Designing an antibody Fv against a bacterial papain-family cysteine protease

The Fv covers a target surface made of an acid- and lysine-rich helical stretch, strands bearing hydrophobic side chains, and neighbouring loops.

Target: MAQHLNQMKGCLASGYPFIIGFAVYESFESKKVAETGHAPMPAHAEKMLGGHCVLVVGYDDAHQRFILRNSWGVAWGMEGYFTLPYGYLMDPNLSSDFWTIRLVAA

Starting design: VH: QVQLVQSGAEVKETGESLNISCKVSGNSDSLALTSWVRQMPGNGLEWMGRIFPGISVTNYRPSFQGHVTISADKSTSTAYLQWRSLKASDTAMYYCARREYSYSDDDDEPYTGDIWGQGTMVTVSS VL: EIVMTQSPLTLPVTPGAPASISCRSSQSLVASNGVIGLDWYLQKPGQSPQLLIYLASNRFSGVPDRFSGSGSGTDFTLKISRVEAEDVGVYYCMQRFEAPDFGQGTRLEIK

Predicted complex (target, then binder):
């Protein structure tokens, strides 16, 4: 858990965003998340609604959150961006399918 | 309270460079995005571009791409709008603006602020 | 780019009377998840713009309840139930479905 967190932050600090799939629960689809972009950890009683692929673009240690880019338009969230708690990406039941994006020099 | 304080009015000539600033005062949220908006004399508002300083991503309206540069300095909480070579048509009022978002689950209000700077008047003569 | 068209461009109003401002977009502002990317701003004389209505119909904090927004798709309306002298200024709709575009503005004047 902590080892994976440091690796993810290290990748982002080096300028390399990465793709994840994450489990979307009811709280992620709330009006509040649509308006603010700040998603909570799902409560244990929440129903899983599906999976979603997104780009992880940064992190914020002050709030202990990853910063992600969504594909649902700029009116959603923080001008198209959102945040997930560090624990969301650390839990293999909540996130998977990590892919780095690399630029290939011509 | 968060405020955006812009640099003072500028009188310049065509071809000169210029850098105007927008400093955040108060408890800044590093996740907030800063936009620049132009208002030419007697005209409406025109979004120019934005910067997300937390991840160093900048987006421009295509008509401004290559003519201006938007940047930020995280250590001073300051965003910048820069020209390498001013045109007479750059004469306008320039605003910076940012929206701040609530982290509170219990707050009915999703936005803790929609904050605009006081504006910077730029006058470019030939 | 989304063309935002406001009507009327100048709106003279007697104090205490209602006012209505129309905004039309060249394409739908409704995202696939139902979010409506339309905000309303007021720029009072000599001041910076200030947010009135966000996401088509929500009043921003501190905005008097005489202001209301409505509409979806491509047609939007800002209403002022009783115009006061402090309401003088230029009203803009702004789409934020994508990179923002403002309407050309509606100048509200007191007769």
């Amino acid at each position: 858990m902590a080892q994976h967190l440091n690796q993810m932050k290290g990748c982002l600090a080096s300028g390399y965003p990465f793709i994840i799939g994450f489990a979307v629960y009811e709280s992620f689809e709330s009006k509040k998340v649509a308006e603010t972009g700040h998603a909570p950890m799902p409560a244990h009683a929440e129903k899983m609604l599906g999976g979603h692929c997104v780009l992880v673009v940064g992190y914020d240690d002050a709030h202990q959150r990853f910063i992600l880019r969504n594909s649902w338009g700029v009116a959603w969230g923080m001008e198209g961006y959102f945040t997930l708690p560090y624990g969301y990406l650390m839990d293999p039941n909540l996130s998977s399918d990590f892919w780095t994006i690399r630029l290939v020099a011509a | 309270q968060v405020q955006l304080v812009q640099s003072g009015a500028e009188v310049k000539e065509t071809g000169e460079s210029l850098n105007i600033s927008c400093k955040v005062s108060g408890n800044s949220d590093s996740l907030a995005l800063t936009s620049w908006v132009r208002q030419m004399p007697g005209n409406g508002l025109e979004w120019m571009g934005r910067i997300f300083p937390g991840i160093s991503v900048t987006n421009y309206r295509p008509s401004f791409q290559g003519h201006v540069t938007i940047s930020a300095d995280k250590s001073t909480s300051t965003a910048y709008l820069q020209w390498r070579s001013l045109k007479a048509s750059d004469t306008a009022m320039y605003y910076c603006a940012r929206r701040e978002y609530s982290y509170s689950d219990d707050d009915d209000e999703p936005y803790t602020g929609d904050i605009w700077g006081q504006g910077t008047m730029v006058t470019v003569s030939s | 780019e989304i063309v935002m068209t406001q009507s009327p461009l100048t709106l003279p109003v007697t104090p205490g009377a209602p006012a209505s401002i129309s905004c039309r977009s060249s394409q739908s502002l409704v995202a696939s998840n139902g979010v409506i990317g339309l905000d309303w701003y007021l720029q009072k004389p000599g001041q910076s713009p200030q947010l009135l209505i966000y996401l088509a119909s929500n009043r921003f904090s501190g905005v008097p309840d005489r202001f209301s927004g409505s509409g979806s798709g491509t047609d939007f309306t800002l209403k002022i139930s009783r115009v006061e002298a402090e309401d003088v200024g230029v009203y803009y709709c702004m789409q934020r479905f994508e990179a923002p575009d403002f309407g050309q503005g509606t100048r509200l004047e007191i007769k």

All structures and binding effects here are computed, with none measured. Numbering runs sequentially along each chain. Binder residues carry VH or VL, and unprefixed residues belong to the target. Each mutant is compared with the parent, the best design so far.

Problem: VH I55, in CDR-H2, rests against V57, I67 and Y81. How does VH I55F fare?

Solution: It ranks lower and is dropped. Its placement on the target is uncertain, so poor fit of the bulkier ring is only a guess.

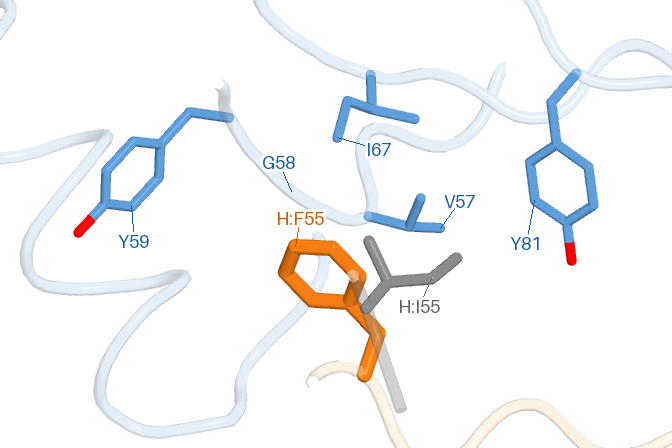
VH I55F near V57, I67 and Y81, with the old side chain gray, the new one orange and target residues blue. Dashes in these pictures mark polar contacts in a single prediction; the text goes by what most predictions agree on, which may be fewer bonds.

Problem: VH G54, in CDR-H2, has no consistent contact. What does VH G54R do?

Solution: It is predicted to improve binding and becomes the parent. Arginine hydrogen-bonds to the Y59 backbone and lies against I67, which VH I55 leaves. Acidic VH D29 also no longer sits near D60. Added contact and reduced repulsion may both help.

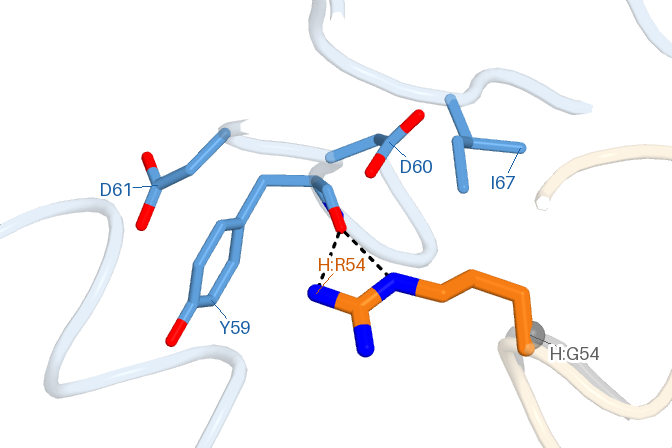
VH G54R with Y59, D60, D61 and I67.

Problem: VL N33, in CDR-L1, grazes W72 and W76, while VL F97, in CDR-L3, grazes V74. What follows from VL N33R with VL F97K?

Solution: The predicted effect is positive, and both are carried forward. The arginine forms a salt bridge with E29 and, like VL S32 now, contacts W72. The lysine only brushes V74 and A75. The salt bridge is a plausible cause, but neither substitution is tested alone.

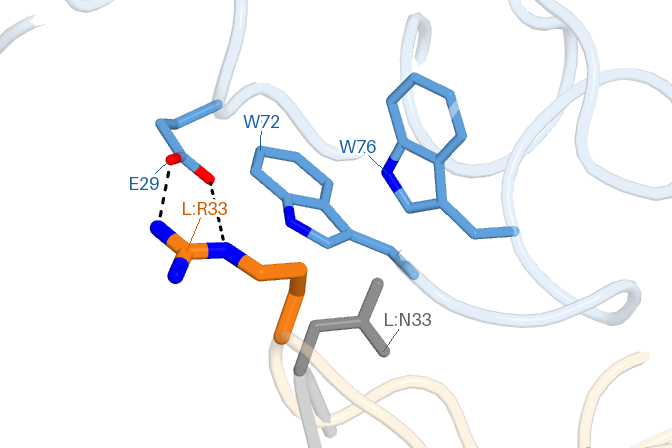
VL N33R with E29, W72 and W76.

Problem: VL S32 leans on W72. What happens with VL S32A?

Solution: The ranking holds level, and the parent stays. Alanine keeps the contact, suggesting that the hydroxyl adds little.

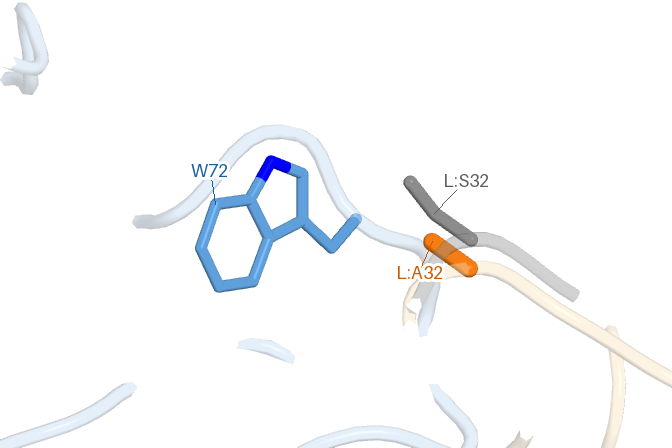
VL S32A beside W72.

Problem: VH I55 now contacts V57 and Y81. How does VH I55L compare?

Solution: It ranks about equally and is not adopted. Leucine reaches both residues plus I67. This hydrophobic patch seems to accept either aliphatic isomer more readily than phenylalanine.

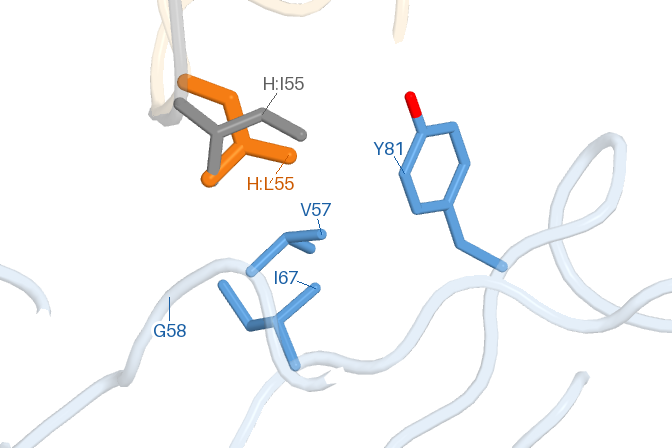
VH I55L with V57, G58, I67 and Y81.

Problem: VH L31, in CDR-H1, contacts D60, I67 and M78, and VH Y103, in CDR-H3, contacts H38 and H63. What about VH L31P with VH Y103S?

Solution: The predicted effect is neutral, so neither is kept. Proline retains I67 and M78, the serine position makes a backbone hydrogen bond with H38, and VH R54 loses its bond to Y59. Gains and losses may cancel.

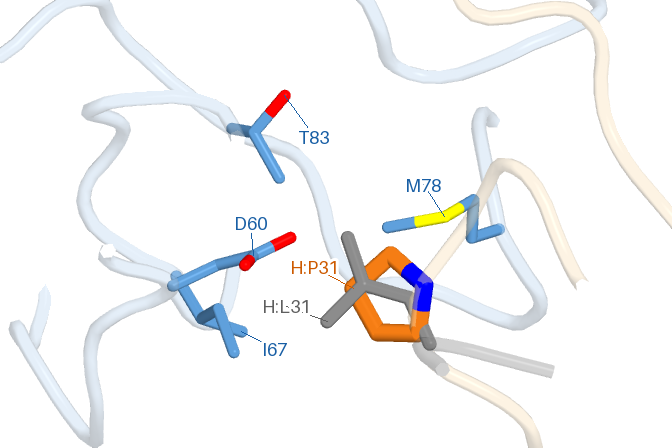
VH L31P with D60, I67, M78 and T83.

Problem: VH V57, in CDR-H2, just reaches Y81. Where does VH V57Y rank?

Solution: Far lower, and it is discarded. Tyrosine only skims R69 and Y81, while VH L31 loses D60, I67 and M78. The large ring may shift the binder, a cost that new contacts from VH R54 and VH Y103 do not repay.

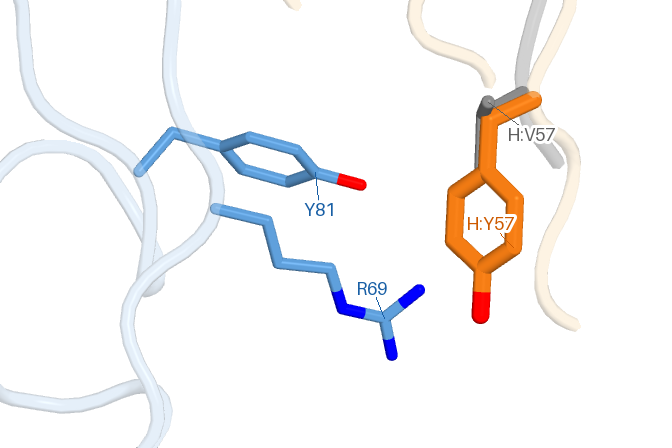
VH V57Y with R69 and Y81.

Problem: VL R96, in CDR-L3, shares a backbone-to-backbone hydrogen bond with A75. What does VL R96N do?

Solution: Predicted binding is essentially unchanged, and the parent stands. The bond persists, and VL K97 adds a similar one with V74. The arginine side chain appears dispensable.

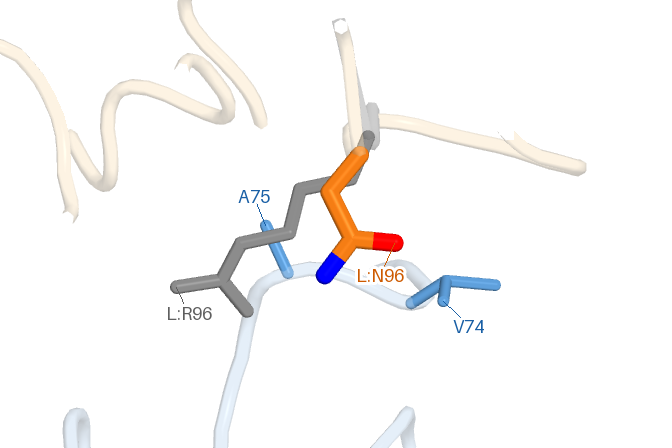
VL R96N with V74 and A75.

Problem: VH Y103 lies against H38 and H63. How does VH Y103I fare?

Solution: It ties with the parent and is set aside. Isoleucine keeps only H63, while hydrogen bonds elsewhere are both lost and gained. An aromatic ring seems optional here.

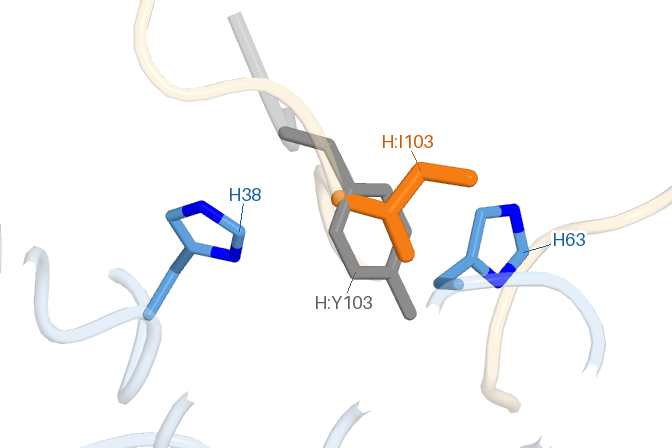
VH Y103I with H38 and H63.

Problem: VL K97 lightly touches V74 and A75. What is the effect of VL K97P?

Solution: The predicted effect is negligible, and lysine stays. Proline still grazes V74, though VL R96 loses its bond to A75. The lysine's charge probably contributes little.

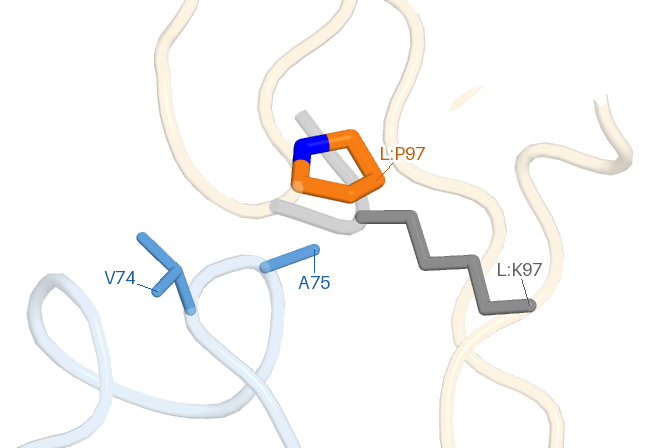
VL K97P with V74 and A75.

Problem: VL R33 pairs with E29 and rests on W72. What happens with VL R33Y?

Solution: It is predicted to impair binding severely and is rejected. Tyrosine contacts both residues but cannot form the salt bridge, and VH L31 loses M78. Charge pairing apparently matters more here than filling space.

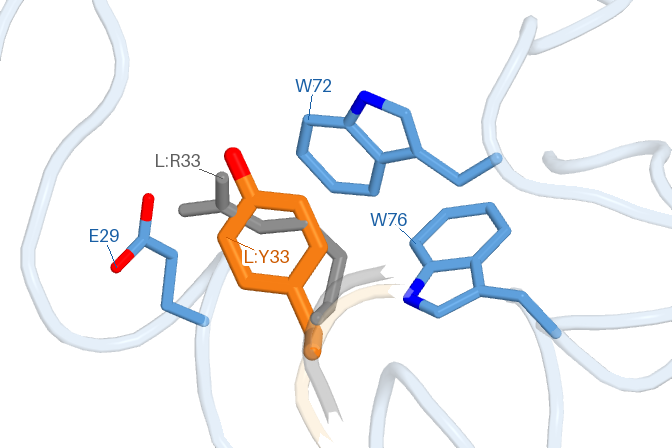
VL R33Y with E29, W72 and W76.

Problem: VH L31 sits against D60, I67 and M78, and VL R33 engages E29 and W72. How does VH L31R with VL R33G compare?

Solution: The mutant ranks far lower, and the parent remains. Glycine holds no lasting contact. VH R31 keeps M78 and hydrogen-bonds to T83, but leaves D60 and I67 and approaches positively charged R65. The missing salt bridge, lost packing and repulsion could each contribute.

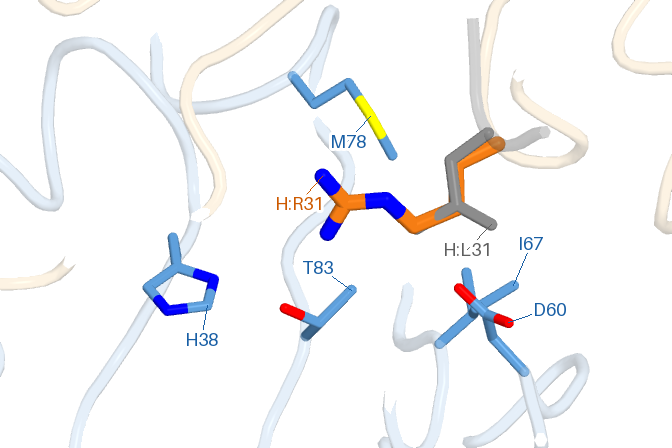
VH L31R with H38, D60, I67, M78 and T83.

Problem: VL R96 meets A75 through its backbone. What follows from VL R96D?

Solution: The predicted effect is negative, so arginine stays. The backbone bond survives, and the contacts do not explain the drop. Since asparagine is tolerated, negative charge may be unwelcome on a surface that includes E79.

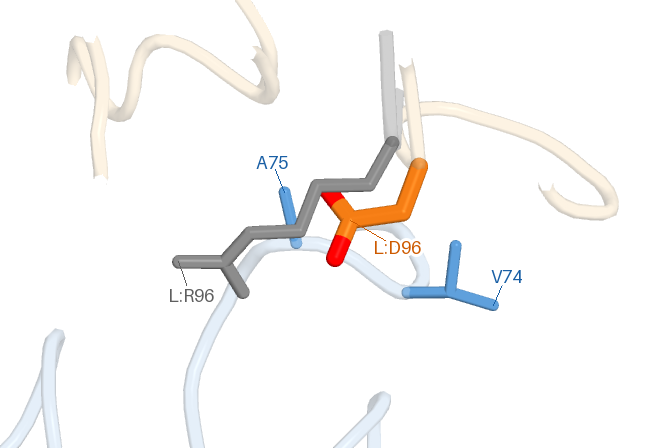
VL R96D with V74 and A75.

Problem: VH L33, in CDR-H1, contacts E79, and VL V35, in CDR-L1, contacts A75 and W76. What does VH L33P with VL V35I do?

Solution: The ranking hardly moves, and neither is retained. Proline keeps E79, and isoleucine trades W76 for A34. VH F52 loses I67 and M78 while VH I55 gains I67, so the shifts may roughly balance.

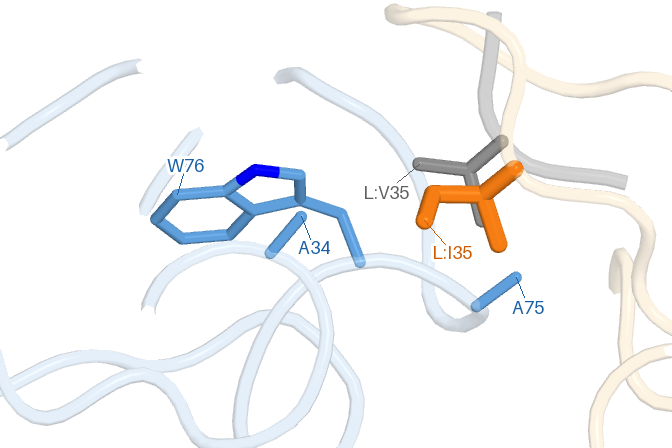
VL V35I with A34, A75 and W76.

Problem: VH G113, in CDR-H3, makes no regular contact. How does VH G113R fare?

Solution: It ranks higher and becomes the parent, although arginine makes no regular contact either. VH Y103 gains R65, while hydrogen bonds from VH R50 to the E79 backbone and from VL R96 to A75 disappear. These changes offer no clear explanation, though arginine might alter the shape or net charge of this acidic loop.

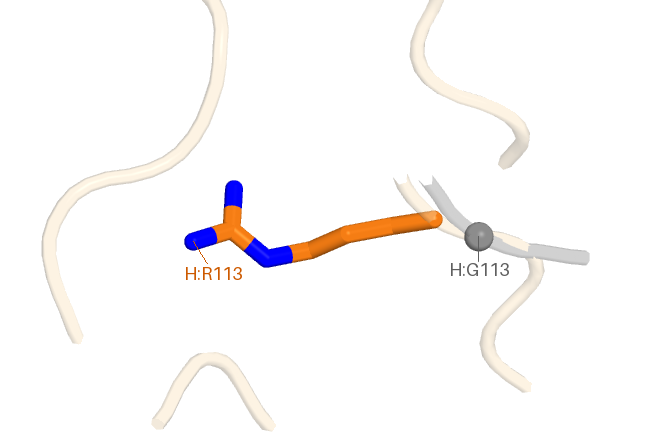
VH G113R, with no target residue close enough to draw.

Problem: VH P110, in CDR-H3, rests against K32. What about VH P110K?

Solution: Predicted binding stays about the same, and proline is kept. Lysine has no persistent contact, suggesting that touching K32 from here is worth little.

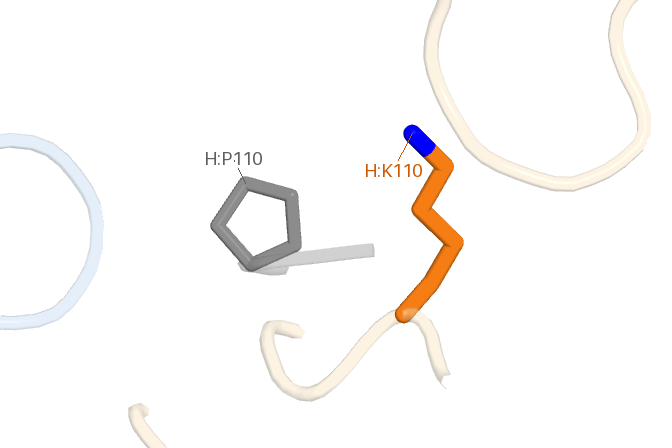
VH P110K, with the old binder laid onto the new pose and no target residue close enough to draw.

The best design carries VH G54R, VH G113R, VL N33R and VL F97K. It ranks far higher than the start, and its interface is modelled with confidence.

Final design: VH: QVQLVQSGAEVKETGESLNISCKVSGNSDSLALTSWVRQMPGNGLEWMGRIFPRISVTNYRPSFQGHVTISADKSTSTAYLQWRSLKASDTAMYYCARREYSYSDDDDEPYTRDIWGQGTMVTVSS VL: EIVMTQSPLTLPVTPGAPASISCRSSQSLVASRGVIGLDWYLQKPGQSPQLLIYLASNRFSGVPDRFSGSGSGTDFTLKISRVEAEDVGVYYCMQRKEAPDFGQGTRLEIK

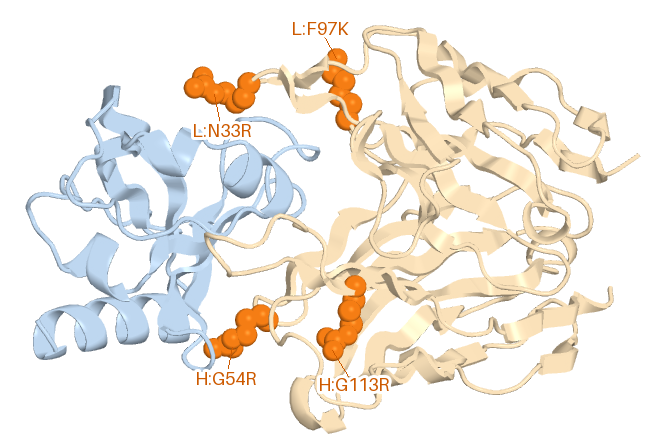
The final complex, with the target pale blue, the binder pale orange and side chains that differ from the start as orange spheres.

The predictions favor a hydrophobic core flanked by arginines facing the target's acids. VH L31, VH F52 and VH I55 together cover V57, I67, M78 and Y81, with isoleucine or leucine suiting VH 55. In the final model, VL R33 pairs with E29, VH R54 with D60 and VH R50 with E79, although that last arginine is never varied. Arginine is also favored at VH 113, for unclear reasons, while VL 32, VL 97, VH 103 and VH 110 appear tolerant. The changes to avoid are aromatic bulk at VH 55 or VH 57, an acid at VL 96 and, above all, giving up the arginine at VL 33.